# Fitting a minibinder to a MarR-type helix-turn-helix protein

The site on this target, an HTH marR-type domain-containing protein from a Bacillota bacterium, posed a problem of mixed chemistry. Methionines, leucines and phenylalanines lay among lysines and arginines, so a binder had to cover greasy surface while accommodating positive charge. All structures and changes in binding described here were computed from predicted interfaces, and none was measured.

Target sequence: MNPNLKKEFVNLMFRLKKIRIAQLPGVNLHMGELFVMRKIAAHPFNSDANSEANVDMTDIQNSLCVTKPAVSQMFNALEKKGYISREIDPRDRRRFITNLTPAGEQITVAMKEHADKAITQTIARFGEENMTQLINLFNQFIDIIEDAQNEFLSAEAEGVDGIDKVEGAESHD

Starting binder, with three helices in 63 residues: DFIRELAHSLAYLLAQLFGLPREDIDELDRAFERAEREGTDEARREFRGQLDSIFNFAREMLR

Modelled complex:
């Protein structure tokens, strides 16, 4: 085995951590807030929808791995910043109809375009064939890591039989 | 840990590609450092939660 492969792989990880990409100017939103805005944009209010809420709070909680109060704080922050508006659903006073404001819509579009541009430009410069090969090799690498992890967990679940086999050599040493 | 280091680096790259604010990246870094330093199940669950959040965010942005 090439002894430098371990060092080269660690150095590659170090290089990834030094990457800096320009942020969108004037955006002061956390990842959770951006996720919420994206969900609101994907599920606009449908006035014909009987009893449907336009935002799924449980989906947000699970996707972001956060509590219900934390999601409520994100909604409150977005409303205070002027990116969403909420009004009581006249059909069910326990629910809110939530929409992006014009400012919220503009930022959501800008964020999606920024991400799309960065990824698309990188793939275009790297090459679609090269990117496909990278993805395939990365998947193969991840499969090996997953297999090794599963083998470790399976051996641990079966108990200590493997440990008891160790050190038939203790008589020599 | 090698696997956590790899996951951290990939999440960092995604966060940079999507232009996430520094505070979100710092939170990911802190969760990683805590998971490596303490090695507790709680610290590791916190780091996994940060990973899941970033990957779910990236998936939603690419829909």

Each step altered the best design so far. Substituted residues always belong to the binder, and the partners they touched belong to the target.

## Step 1

Leucine 13 to phenylalanine changed a residue resting on target Leu16. Leucine 20 to tryptophan, aspartate 24 to serine and isoleucine 54 to leucine all bordered target Met31, whose backbone the aspartate hydrogen-bonded. The variant scored far below the start, with no reliable pose. Reshaping so much around one methionine may have spoiled the fit.

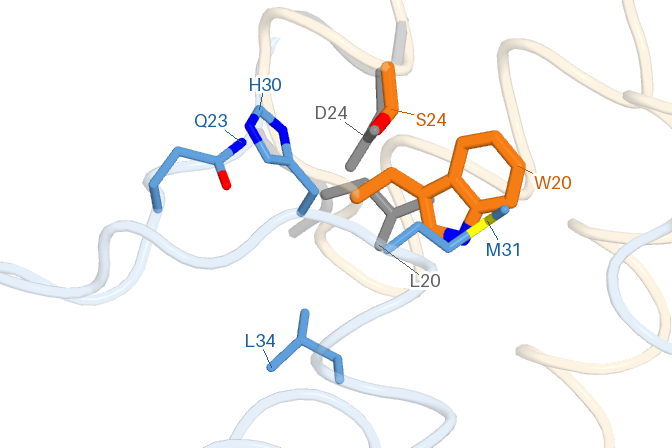
Aspartate 24 to serine and leucine 20 to tryptophan, overlaid on the earlier pose near His30 and Met31, with old side chains gray, new ones orange and target residues blue. Dashes in these pictures mark polar contacts in a single prediction; the text counts only contacts that most of the models share.

## Step 2

Glutamate 5 to tyrosine and histidine 8 to tryptophan replaced a salt bridge and a hydrogen bond to target Lys17. Aspartate 24 to threonine lay against His30 and Met31, and arginine 63 to glutamate at a backbone bond to Arg38. The set was predicted to be very harmful, and the model could not place the binder confidently. Depriving Lys17 of its polar partners was one plausible cause.

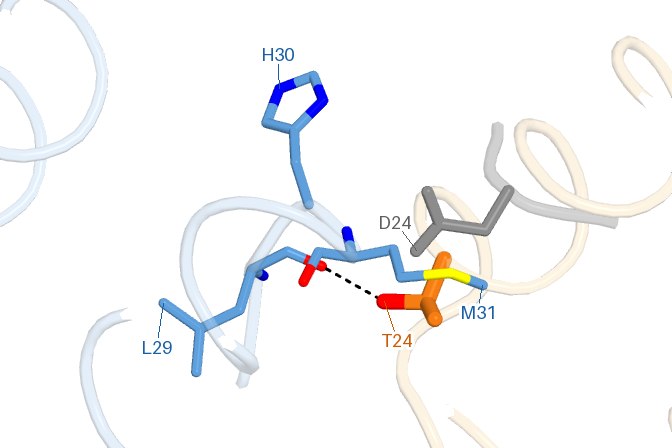
Aspartate 24 to threonine beside target Leu29, His30 and Met31.

## Step 3

The substitutions were leucine 6 to phenylalanine, on target Met13; leucine 17 to tyrosine, on Ile21; asparagine 56 to proline, at a hydrogen bond to Ser63; and phenylalanine 57 to tryptophan, on Met31, Leu34 and Phe35. This design came out far behind in the prediction, without a dependable complex. Proline probably disrupted the third helix, and the larger rings may have added crowding.

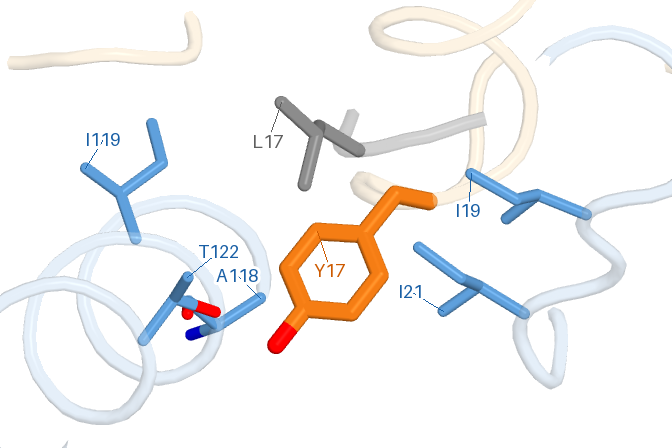
Leucine 17 to tyrosine, overlaid on the earlier pose near target Ile19, Ile21 and Ile119.

## Step 4

Glutamate 5 to arginine and glutamate 60 to valine removed acids paired with target Lys17 and Lys39. With them came leucine 13 to methionine, on Leu16, and leucine 17 to valine, on Ile21. By the model, binding became much less likely, and the pose was unresolved. Losing the salt bridges while bringing a positive charge toward Lys17 could explain it.

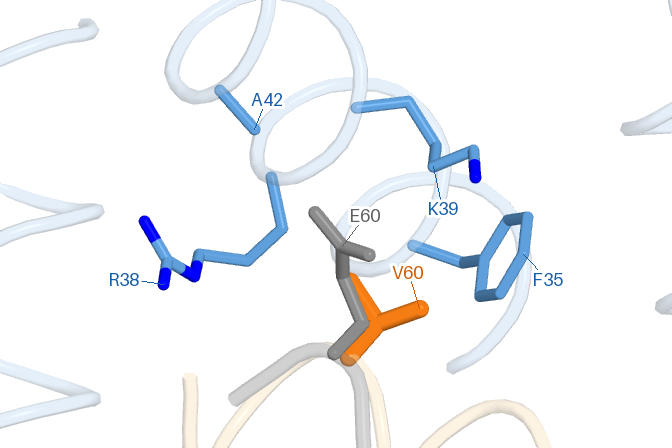
Glutamate 60 to valine near target Phe35, Arg38 and Lys39.

## Step 5

Serine 9 to tyrosine enlarged a residue against target Met13 and Leu16. Leucine 20 to methionine, isoleucine 54 to valine and phenylalanine 57 to aspartate all changed neighbors of Met31. The combination was predicted to be strongly deleterious and gave no trustworthy pose. A carboxylate where a ring had covered hydrophobic surface was a likely liability.

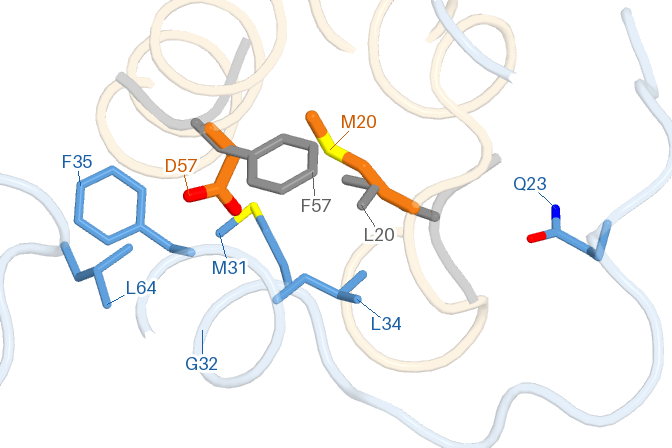
Phenylalanine 57 to aspartate and leucine 20 to methionine, overlaid on the earlier pose near target Met31, Leu34 and Phe35.

## Step 6

Serine 9 to lysine, by target Met13 and Leu16, was joined by glutamine 16 to aspartate, on Ile19 and Ile21. Isoleucine 54 to valine, on Met31, and arginine 63 to glutamate, near Arg38 and Lys39, completed the set. It scored below the start.

Binder Asp16 formed a salt bridge with target Arg20, Val54 still touched Met31, and Glu63 made little contact. Binder Lys9 lay against target Lys17, which lost its bonds to Glu5 and His8. The added lysine may have upset that polar cluster.

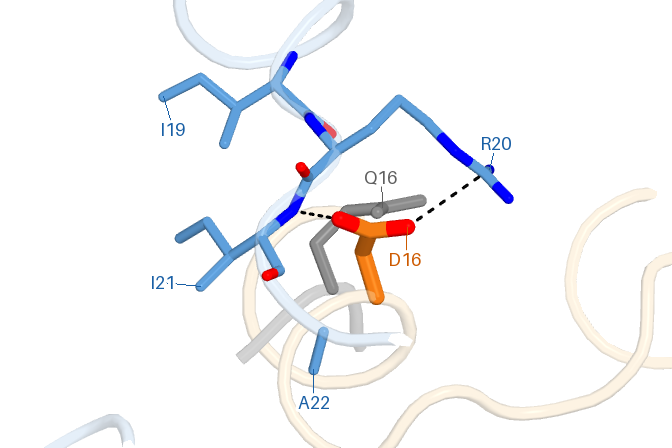
Glutamine 16 to aspartate beside target Ile19, Arg20 and Ile21.

## Step 7

Serine 9 to alanine faced target Met13 and Leu16, and phenylalanine 18 to valine faced Ala115 and Ile119. Arginine 22 to glutamine changed a residue with no consistent partner, and aspartate 52 to glutamine one that grazed Ser63 and Cys65. The variant came out ahead in the prediction and became the best design so far.

Binder Ala9 added contact with target Lys17, while Gln52 reached the Asn62 backbone and rested on Cys65. Val18 kept Ala115, leaving Ile119 to binder Leu17, and Gln22 remained peripheral. A methyl suited to greasy surroundings and a longer polar reach may both have helped, but neither was tested alone.

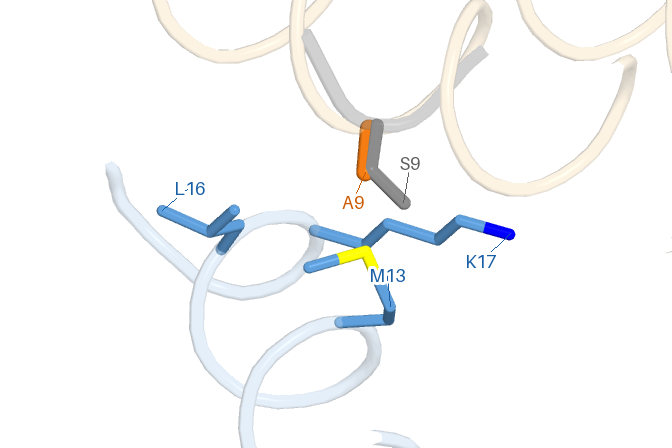
Serine 9 to alanine against target Met13, Leu16 and Lys17.

## Step 8

Leucine 17 to valine shortened a side chain on target Ile21 and Ile119, and leucine 20 to glycine removed one on Met31. The pair was predicted to be harmful. Val17 kept its partners, but Gly20 retained only a backbone bond to target Gln23. Although binder Pro21 now touched Met31, the missing side chain and a more flexible loop probably cost more.

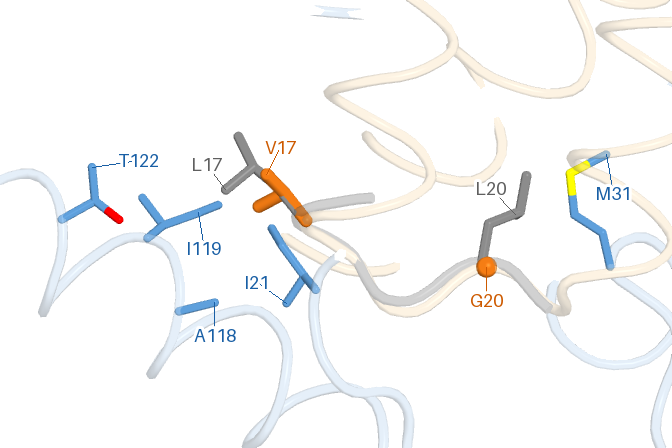
Leucine 17 to valine and leucine 20 to glycine near target Ile21, Met31 and Ile119.

## Step 9

Phenylalanine 2 to tryptophan, on target Phe9, accompanied valine 18 to isoleucine, on Ala115. The change was predicted to be neutral and was not kept. Trp2 spread onto Phe141 and Ile145, but binder Ile3 lost Ile145, and Ile18 found no new partner. Contact seemed to have been largely redistributed.

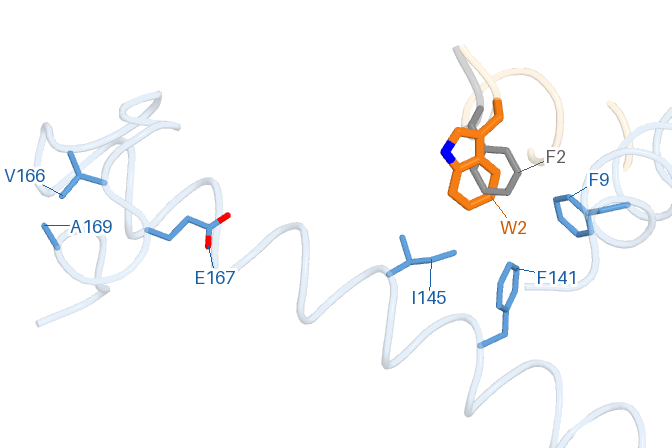
Phenylalanine 2 to tryptophan near target Phe9, Phe141 and Ile145.

## Step 10

Aspartate 1 to arginine altered a terminus with no lasting contact, and phenylalanine 57 to tryptophan enlarged the ring on target Met31, Leu34 and Phe35. The variant scored far below the best design so far. Trp57 additionally reached Met111 and Arg1 brushed Gln149, while binder Ala9 lost Met13. These contacts did not account for so large a drop, though the bigger ring may have shifted the binder.

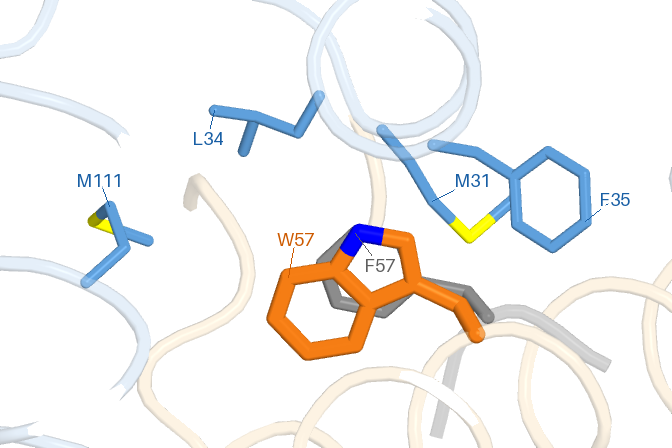
Phenylalanine 57 to tryptophan among target Met31, Leu34, Phe35 and Met111.

## Step 11

Alanine 9 to leucine sat on target Met13, Leu16 and Lys17, and leucine 10 to methionine on Phe138. Methionine 61 to leucine sat on Arg38 and Met111, and leucine 62 to lysine on Ile119. By the model, this design was far less likely to bind.

Leu9, Met10 and Leu61 kept the old partners, but Lys62 left Ile119 and only skimmed Lys112. Binder Leu6 and Tyr12 also lost some packing. Trading a hydrophobic contact for like charges may have contributed, as may bulk at position 9.

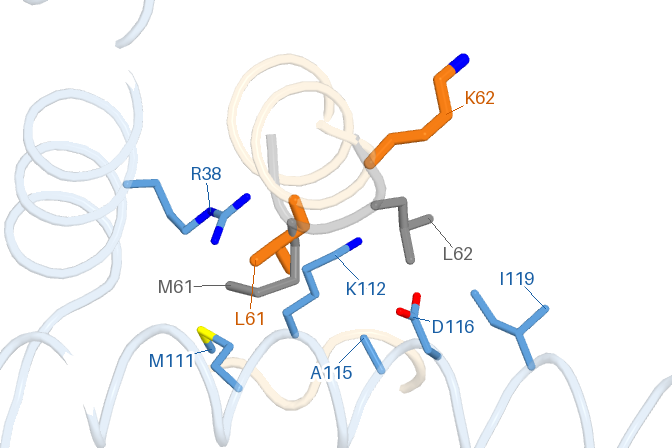
Methionine 61 to leucine and leucine 62 to lysine near target Met111, Lys112 and Ile119.

## Step 12

Aspartate 1 to valine changed the free terminus, and glutamine 16 to tryptophan a residue hydrogen-bonded to the target Ile21 backbone. Glutamate 60 to leucine removed the partner of Lys39, and methionine 61 to lysine lay on Arg38 and Met111. The design fell far behind in the prediction, its placement uncertain. Losing an acid and adding a base beside these positive residues probably hurt.

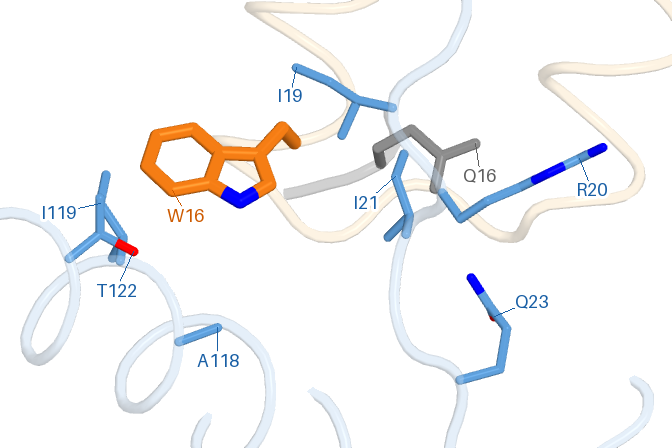
Glutamine 16 to tryptophan near target Ile19, Arg20 and Ile21.

## Step 13

Leucine 6 to proline and leucine 10 to alanine changed contacts with target Met13 and Phe138. Glutamine 16 to glutamate lay along Ile19, Arg20 and Ile21, and glutamate 60 to proline along Phe35, Arg38 and Lys39. The set was predicted to be severely deleterious, and no convincing complex emerged. Proline lacks the backbone hydrogen that a helix needs, so both main binding helices may have been distorted.

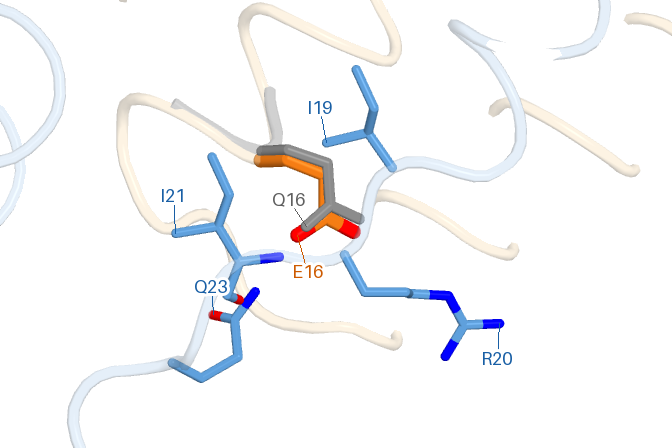
Glutamine 16 to glutamate, overlaid on the earlier pose near target Ile19, Arg20 and Ile21.

## Step 14

Leucine 6 to alanine and alanine 9 to glutamine both bordered target Met13. Valine 18 to methionine faced Ala115, and glutamate 60 to arginine reversed the charge paired with Lys39. The variant scored far below the best design so far and had no credible pose. Repulsion from Arg38 and Lys39 was a reasonable suspect, along with poorer packing on Met13.

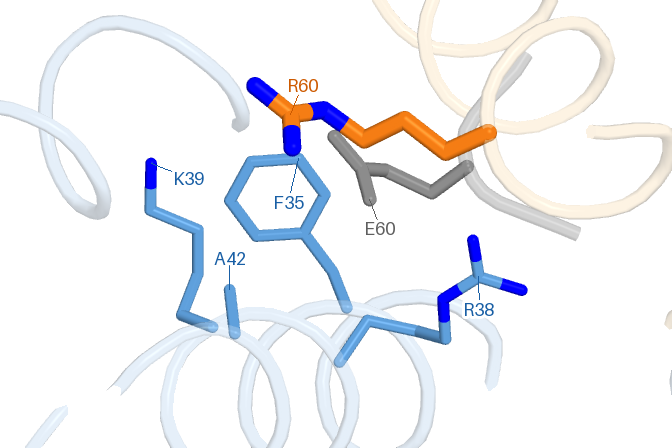
Glutamate 60 to arginine beside target Phe35, Arg38 and Lys39.

## Step 15

Glutamate 5 to aspartate shortened the acid paired with target Lys17, and leucine 62 to alanine trimmed the side chain on Ile119. The model made this pair less likely to bind. Asp5 preserved the salt bridge and touched Met13, whereas Ala62 lost Ile119 and binder Leu13 lost target Leu16. The reduced hydrophobic packing seemed the likelier cause.

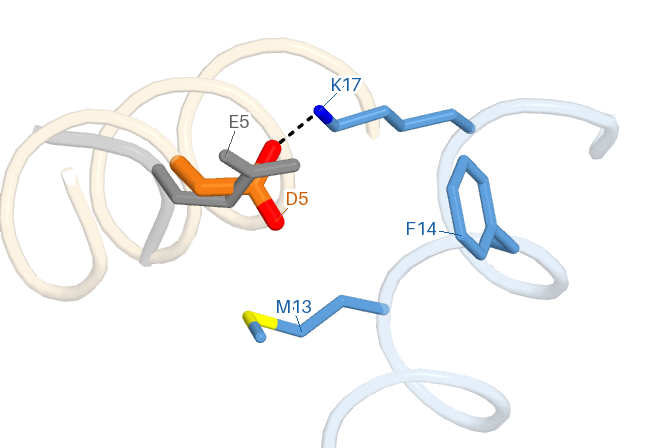
Glutamate 5 to aspartate near target Met13, Phe14 and Lys17.

## Step 16

Leucine 20 to phenylalanine, on target Met31, came with arginine 63 to isoleucine, where the backbone now bonded to Lys112. Together they were predicted to be very harmful. Phe20 kept the leucine's contacts, while Ile63 had no steady partner. A ring too bulky for the loop or a loosened terminus might have been responsible, but the contacts left the size of the loss unexplained.

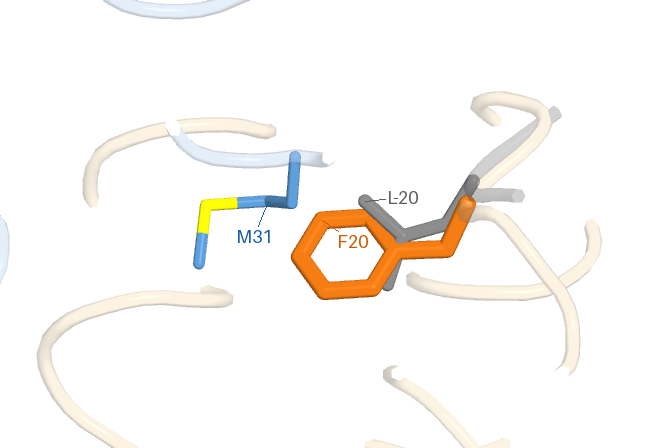
Leucine 20 to phenylalanine against target Met31.

## Step 17

Leucine 20 to valine again changed the residue on target Met31, and glycine 49 to asparagine added a side chain where the binder had scarcely reached Cys65. The pair was predicted to be beneficial and was carried forward.

Val20 kept Met31 and the backbone bond to Gln23, and Asn49 settled against Cys65. Binder Pro21 gained Met31, though Leu17 lost Ile119. Valine may have let the loop sit closer while still covering the methionine, and replacing glycine may have steadied the third helix. Their shares could not be separated.

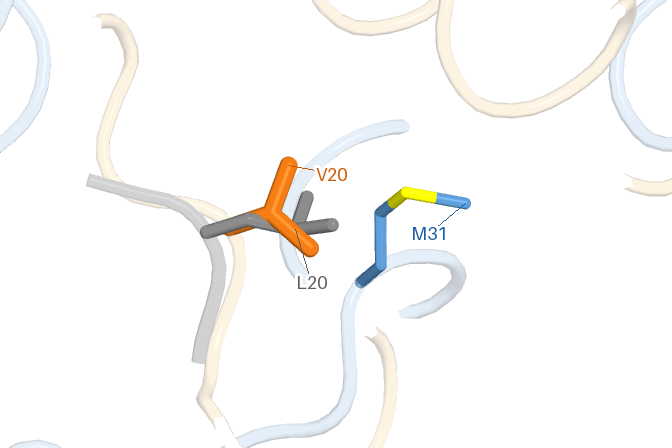
Leucine 20 to valine against target Met31.

## Step 18

Aspartate 24 to phenylalanine replaced a residue that touched target His30 and hydrogen-bonded to the Met31 backbone. Asparagine 56 to leucine replaced one bonded to the Ser63 backbone. This variant came out far behind in the prediction.

The new side chains touched Met31 and Ser63 but could not make those hydrogen bonds, and binder Gln52 lost Asn62 and Cys65. Hydrophobic contact apparently could not compensate for covering backbone groups without pairing them.

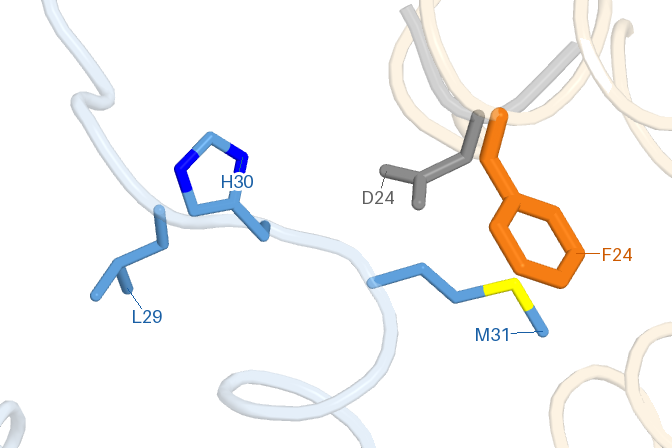
Aspartate 24 to phenylalanine near target Leu29, His30 and Met31.

## The resulting design

The best design overall came from step 17 and carried Ala9, Val18, Val20, Gln22, Asn49 and Gln52. It scored far above the start, with a confidently predicted interface.

Final sequence: DFIRELAHALAYLLAQLVGVPQEDIDELDRAFERAEREGTDEARREFRNQLQSIFNFAREMLR

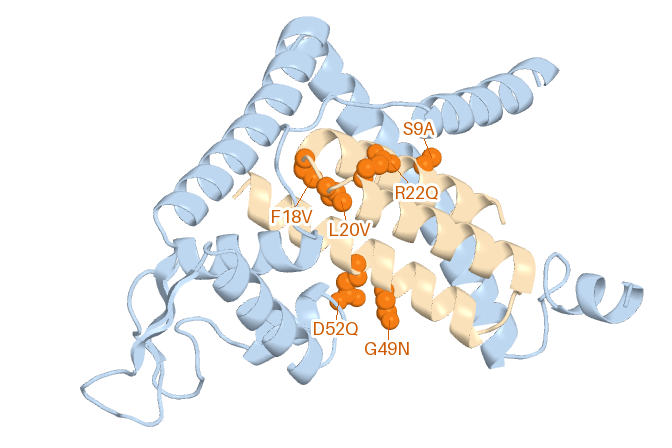
The final complex, with the target pale blue, the binder pale orange and the side chains that differ from the start as orange spheres.

## What the predictions favored

Because substitutions came in groups, these preferences remained inferences. The predictions favored hydrophobic side chains of matched size: binder Leu6 and a small Ala9 on target Met13, Val20 and Phe57 around target Met31, and Leu62 on target Ile119.

They favored acids at binder positions 5 and 60, facing target Lys17 and Lys39. They also favored side chains able to hydrogen-bond to exposed target backbone, with binder Gln16, Asp24, Gln52 and Asn56 meeting Ile21, Met31, Asn62 and Ser63 respectively.

The patterns to avoid were prolines within the binding helices, new positive charges beside the target's lysines and arginines, and greasy replacements for those polar partners. Variants with more bulk at binder positions 9, 20 or 57 also fared poorly in the model, even when they kept or added contacts.